User: How can a small helical binder grip a surface made mostly of proline, leucine and isoleucine side chains, with a tyrosine and an arginine on a neighboring loop? The target is a metal-dependent hydrolase from Armatimonadota.

Target sequence: MMVSVHAAVGAGVGARAKRPGAALAAGVISHLLCDLAPHRDYALPIEAPLALAVFLYLVGRYGPRSPQFWGAVGAVLPDAENALVIAGAFPQEKTIFPTHNEAAPWFLGHGRKVRSPLPQIILAALALWLAEKGRAM

Starting binder: SEELFRLPRDFDRLEEKMIREGGPDVFEFFDIADRYQDSPDPAVQVGLFLSVHSFLLKVFIFFYLRRLNQ

Reply: Such a surface offers few side-chain hydrogen bonds, so a binder has to cover it with nonpolar groups, here from its second and third helices. All structures and outcomes discussed are computed predictions, and none has experimental confirmation.

User: Take F29Y+L56K. Binder F29, in helix 2, grazes target I46 and L50, while L56, in helix 3, rests on target P49 and L50. Is this variant predicted to bind better or worse than the start?

Reply: Far worse, with no reliable binding pose. A charged lysine may suit that nonpolar patch poorly, but the added hydroxyl could also contribute. The starting design remains the current lead.

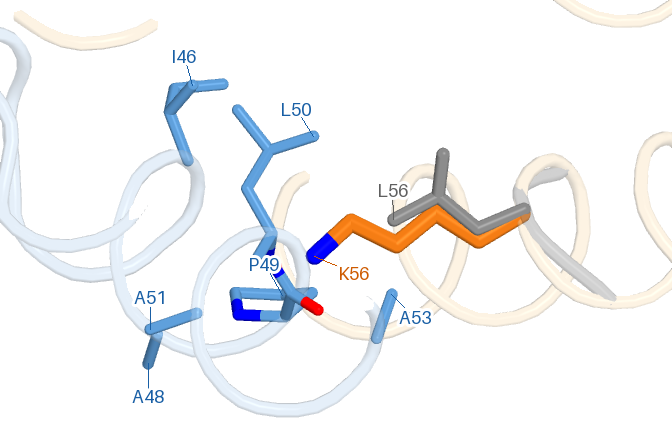
L56K overlaid on the starting pose near target P49 and L50, with the old side chain gray, the new one orange and target residues blue. Dashes in these pictures mark polar contacts in a single prediction; the text follows the consensus of the predictions, so the two can differ.

User: In F27Q+Q37I, binder F27 in helix 2 touches target L118. Q37, in the following loop, lies against target Y42 and A43 and hydrogen-bonds to the A43 backbone. Would this variant outcompete the current lead?

Reply: No, it is expected to lose heavily, and its placement is uncertain. Glutamine puts a polar group beside a leucine, and isoleucine cannot form a side-chain hydrogen bond. Either might be responsible.

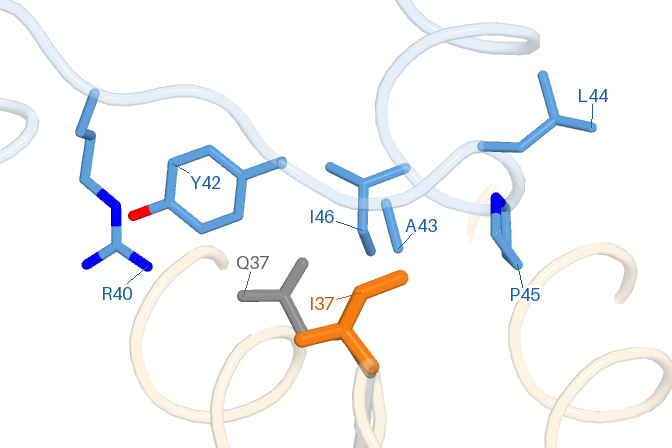
Q37I overlaid on the earlier pose near target Y42 and A43.

User: E15I+F27M changes binder E15, in helix 1 with no lasting target contact, and F27, beside target L118. Is it predicted to bind more strongly?

Reply: Yes, it appears to, and it becomes the current lead. M27 reaches target P117 as well as L118, and binder F29 settles against target I46. Flexible, nonpolar methionine may fit this edge better than a rigid ring, though I15, still without steady contact, could help indirectly.

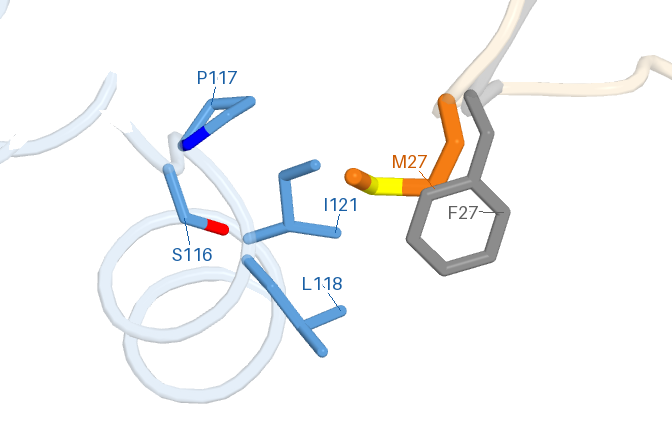
F27M beside target P117 and L118.

User: Identify the impact of V46R+K58H. Both binder positions are in helix 3, and neither touches the target consistently.

Reply: Predicted binding strength increases, so both replacements carry forward. The new side chains make no steady contact either, and the contacts leave this gain unexplained.

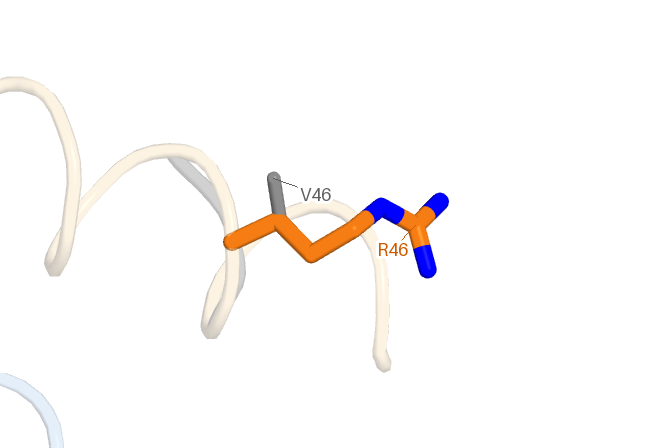
V46R, with no target residue close enough to draw.

User: V26A+A33F alters helix 2, where binder V26 meets target I121 and A33 sits against target Y42 and I46. Does it strengthen or weaken the modelled complex?

Reply: It weakens it greatly, leaving no dependable pose. Phenylalanine may be too bulky for alanine's space, while shortening V26 may uncover I121.

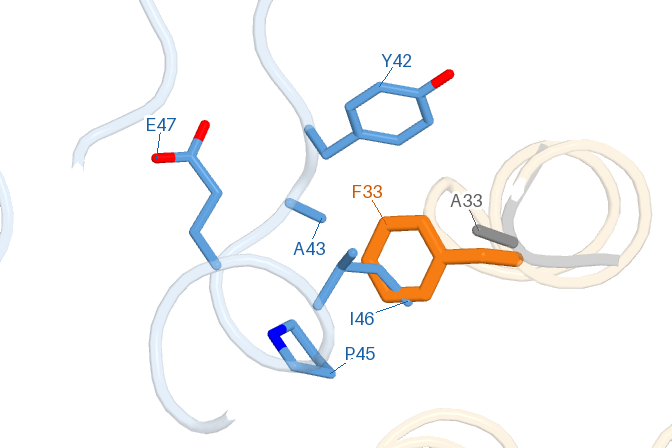
A33F overlaid on the earlier pose near target Y42 and I46.

User: I'm deciding whether to order H53N+L65R. In helix 3, binder H53 touches target P49, and L65 has no stable target contact. Should it bind better or worse than the current lead?

Reply: Better, by prediction, and it takes over as the current lead. N53 keeps the P49 contact, and R65 has no regular partner on the target. A smaller residue may fit more easily at 53, but neither replacement can be credited separately.

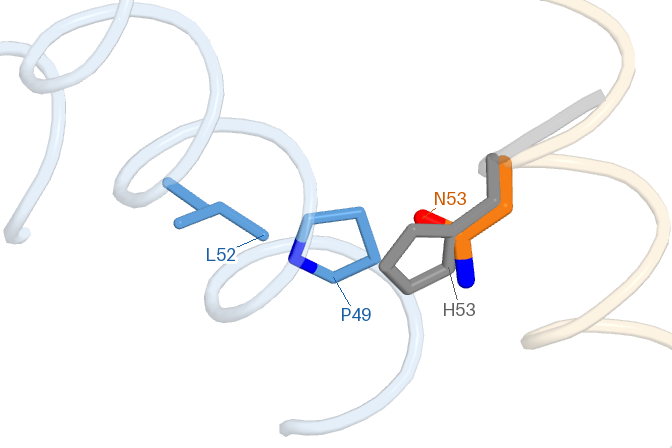
H53N near target P49 and L52.

User: Binder V52 and N53 both lie against target P49. Would V52D+N53W outcompete the current lead?

Reply: No, it is predicted to fall far behind. D52 touches target I46 and P49, and W53 touches target P49 and L52. Despite the wider reach, burying a carboxylate against nonpolar residues is probably costly, and tryptophan may be awkwardly large.

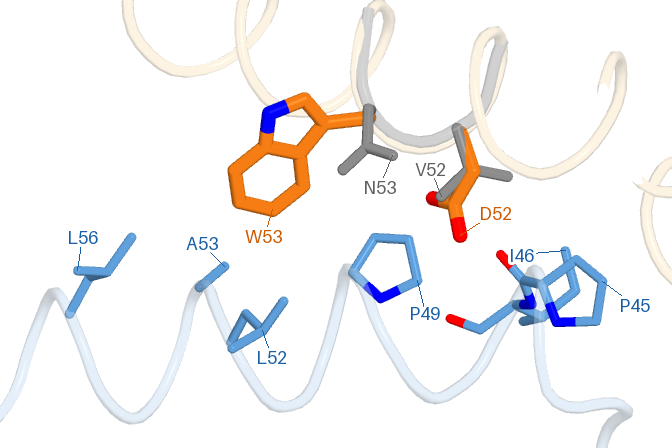
V52D+N53W near target I46, P49 and L52.

User: Q37E+L48V changes the binder glutamine that bonds to the target's A43 backbone and the helix 3 leucine covering target P45 and I46. Is stronger binding predicted?

Reply: No, it appears much weaker. E37 keeps the backbone bond and the Y42 contact, and forms a salt bridge with target R40. Binder D34 gains a hydrogen bond and packing with Y42, binder Q45 contacts target P45, and V48 retains leucine's partners. These contacts do not explain the drop, though valine may fill the space less well, or E37 may sit unfavorably near the acidic D34.

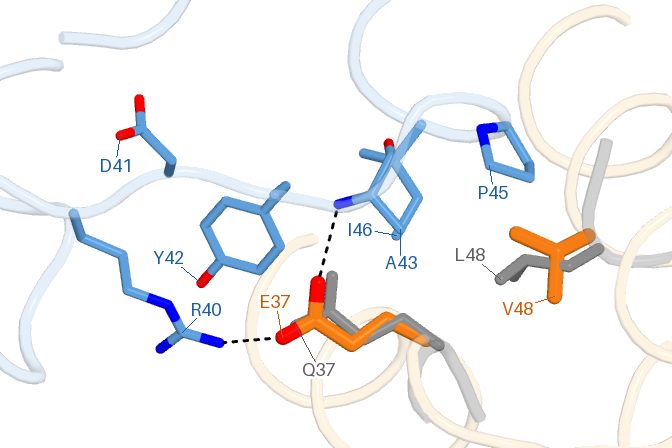
Q37E+L48V near target R40, Y42, A43, P45 and I46.

User: What is the impact of L48A+F49L? Binder L48 covers target P45 and I46, and its neighbor F49 covers target P45 and P49.

Reply: Expected binding strength decreases sharply. A48 loses I46 and only brushes P45, while L49 still meets both prolines and binder D34 gains contact with target Y42. Both replacements shrink a side chain, plausibly leaving the target's helix less well covered.

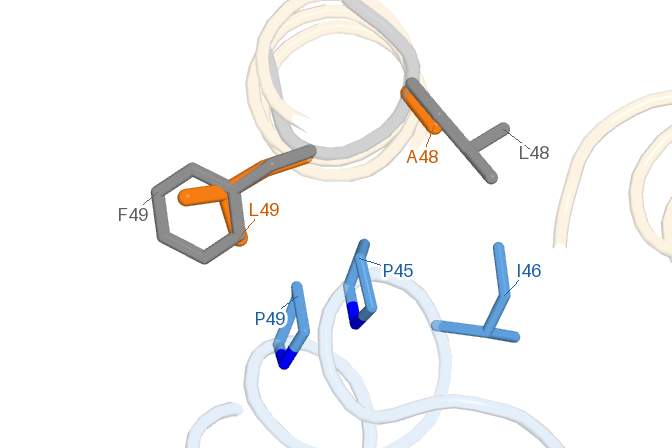
L48A+F49L beside target P45, I46 and P49.

User: Binder A33 nestles against target Y42 and I46, and V52 against target P49. Does A33P+V52T strengthen or weaken the complex in the prediction?

Reply: It weakens it substantially, and the binder shifts. P33 keeps alanine's partners, but T52 trades P49 for I46. Binder F29, Q37 and L48 lose their packing with target I46, A43 and P45, respectively. Proline may distort helix 2, and threonine brings a hydroxyl to a nonpolar spot.

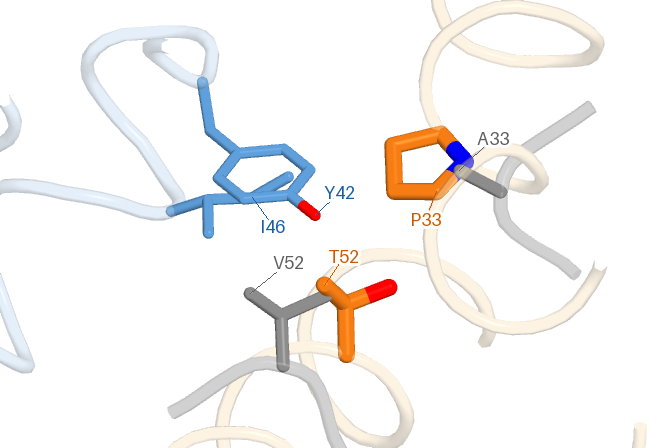
A33P+V52T near target Y42 and I46, with the old binder overlaid on the new pose.

User: Consider F30D+L56I. Binder F30, in helix 2, lies among target M2, Y42, L50, P117 and I121, and L56 meets target P49 and L50. Is the predicted binding better or worse?

Reply: Much worse, with no trustworthy pose. Aspartate would put a short, charged group in a hydrophobic pocket. That seems the likelier cause, although isoleucine's different branching could matter too.

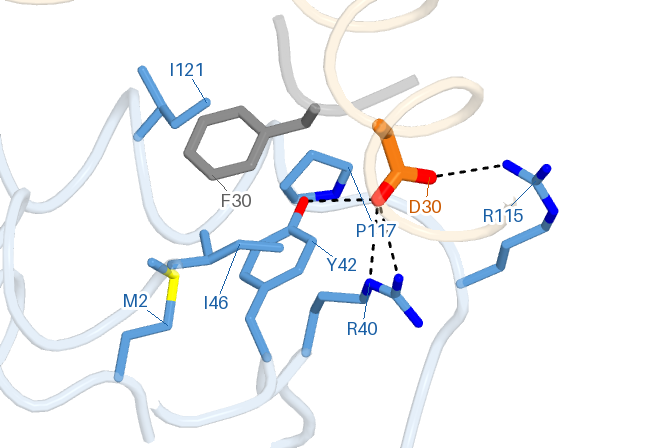
F30D among target M2, Y42, P117 and I121.

User: F30I+Q37V puts branched nonpolar residues at that pocket and at the binder loop position bonded to target A43. Would it outcompete the current lead?

Reply: No, it is expected to lose by a wide margin, and no convincing pose emerges. Isoleucine may not span the pocket as the ring does, and valine gives up the hydrogen bond.

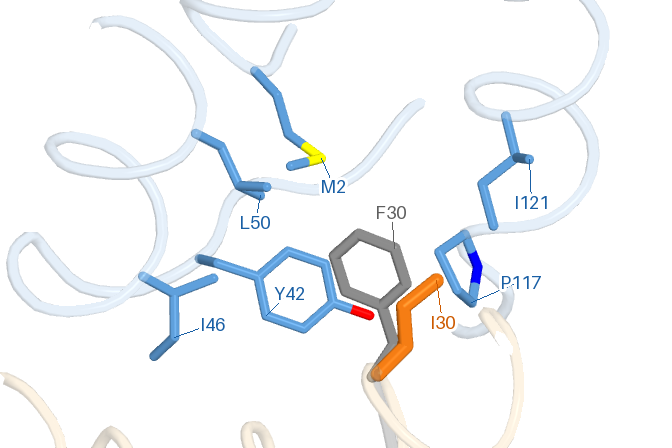
F30I overlaid on the earlier pose among target M2, Y42, L50, P117 and I121.

User: In the current lead, binder F29 rests on target I46 and L50, and F49 on target P45 and P49. Is F29Y+F49S predicted to bind more strongly?

Reply: No, it looks far weaker. Y29 keeps both partners and binder F30 gains target I46, but S49 only skims P45. Binder L48 loses target P45, and N53 loses target P49. This suggests that the ring at 49 helps seat helix 3, though it does not clear tyrosine of a role.

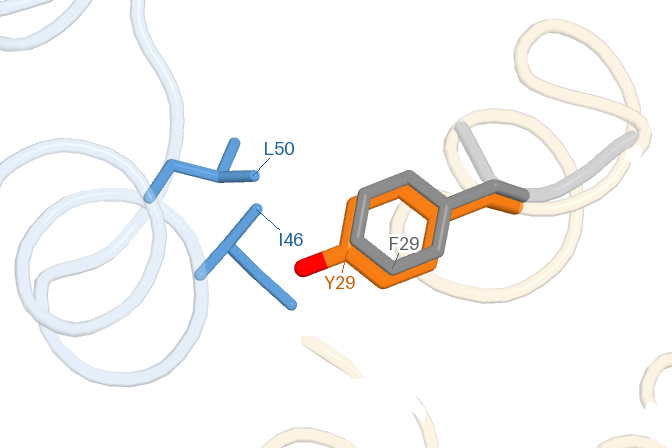
F29Y beside target I46 and L50.

User: Identify the impact of Q45R+F49Y. Binder Q45, in helix 3, lightly touches target P45, and F49 spans target P45 and P49.

Reply: Modelled binding strength falls steeply. R45 has no steady contact, and Y49 leaves target P49 to lie against A43, P45 and I46. Binder D34 gains packing and a hydrogen bond with target Y42, but M27 loses target P117, and F29 and A33 lose target I46. The hydroxyl may redirect the ring and disturb the wider fit, although arginine could contribute.

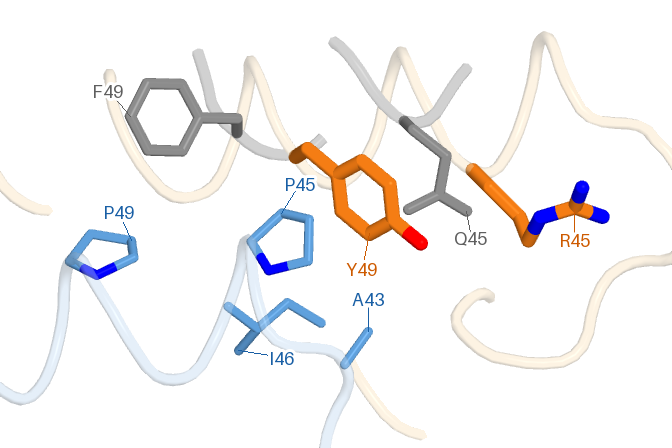
Q45R+F49Y near target A43, P45, I46 and P49.

User: Binder F30 occupies the pocket between target Y42, L50 and I121, and N53 touches target P49. Does F30L+N53E strengthen or weaken the predicted complex?

Reply: It weakens it severely, and the binder cannot be placed reliably. Like aspartate and isoleucine, leucine lacks the broad ring this pocket seems to favor. A new charge beside P49 may add to the loss.

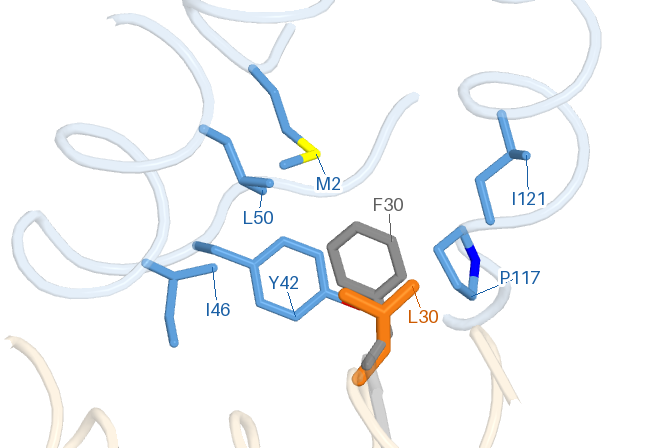
F30L among target M2, Y42, L50, P117 and I121.

User: F29Y+Q37L changes the binder ring against target I46 and L50 and the glutamine bonded to target A43. Should I expect better or worse binding?

Reply: Far worse in the prediction, with no credible pose. Y29 allows a pose when paired with S49, so suspicion falls on leucine. Every variant with a nonpolar residue at 37 lacks a reliable pose, whereas glutamate keeps both pose and backbone bond, yet still scores poorly in its pairing.

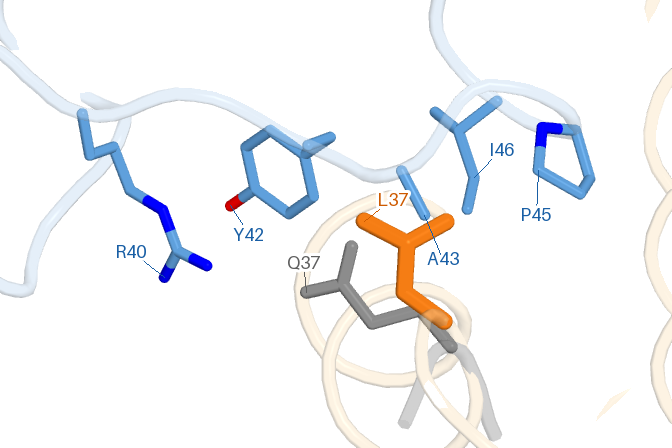
Q37L overlaid on the earlier pose near target Y42 and A43.

User: Which design comes out best overall?

Reply: The one carrying E15I+F27M+V46R+H53N+K58H+L65R. It is predicted to bind far better than the start, with a confidently modelled interface.

Final binder: SEELFRLPRDFDRLIEKMIREGGPDVMEFFDIADRYQDSPDPAVQRGLFLSVNSFLLHVFIFFYRRRLNQ

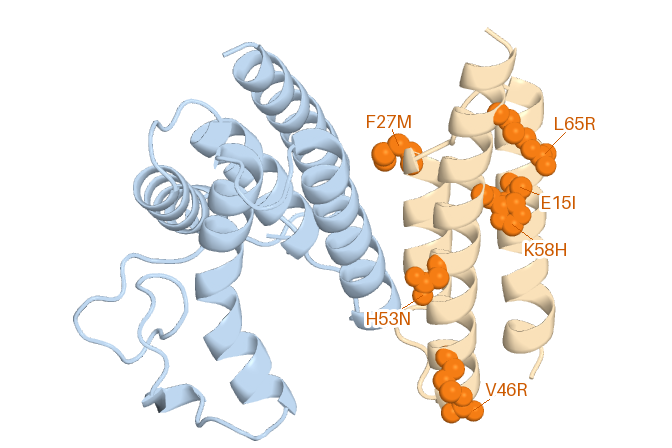
The whole final complex, with the target pale blue, the binder pale orange and side chains that differ from the start as orange spheres.

User: What does this target want from a binder?

Reply: The predictions favor a closely fitted hydrophobic face, although paired replacements make each preference an inference. On binder helix 2, they favor phenylalanine at 30 for the pocket, phenylalanine at 29 over target I46 and L50, and a small alanine at 33. V26 and M27 cover the target's P117, L118 and I121 edge.

On binder helix 3, they favor the nonpolar L48, F49, V52 and L56 along target P45, I46, P49 and L50, with a compact, neutral asparagine at 53. The polar anchors are binder D34, paired with target R40, and Q37, bonded to the target's A43 backbone.

They disfavor shrinking the central hydrophobic residues, adding charges or hydroxyls to that face, putting bulk or proline at 33, and making 37 nonpolar. Extra contacts alone do not ensure better predicted binding, and the gains come from variants that preserve this core while changing its edges and positions outside the interface.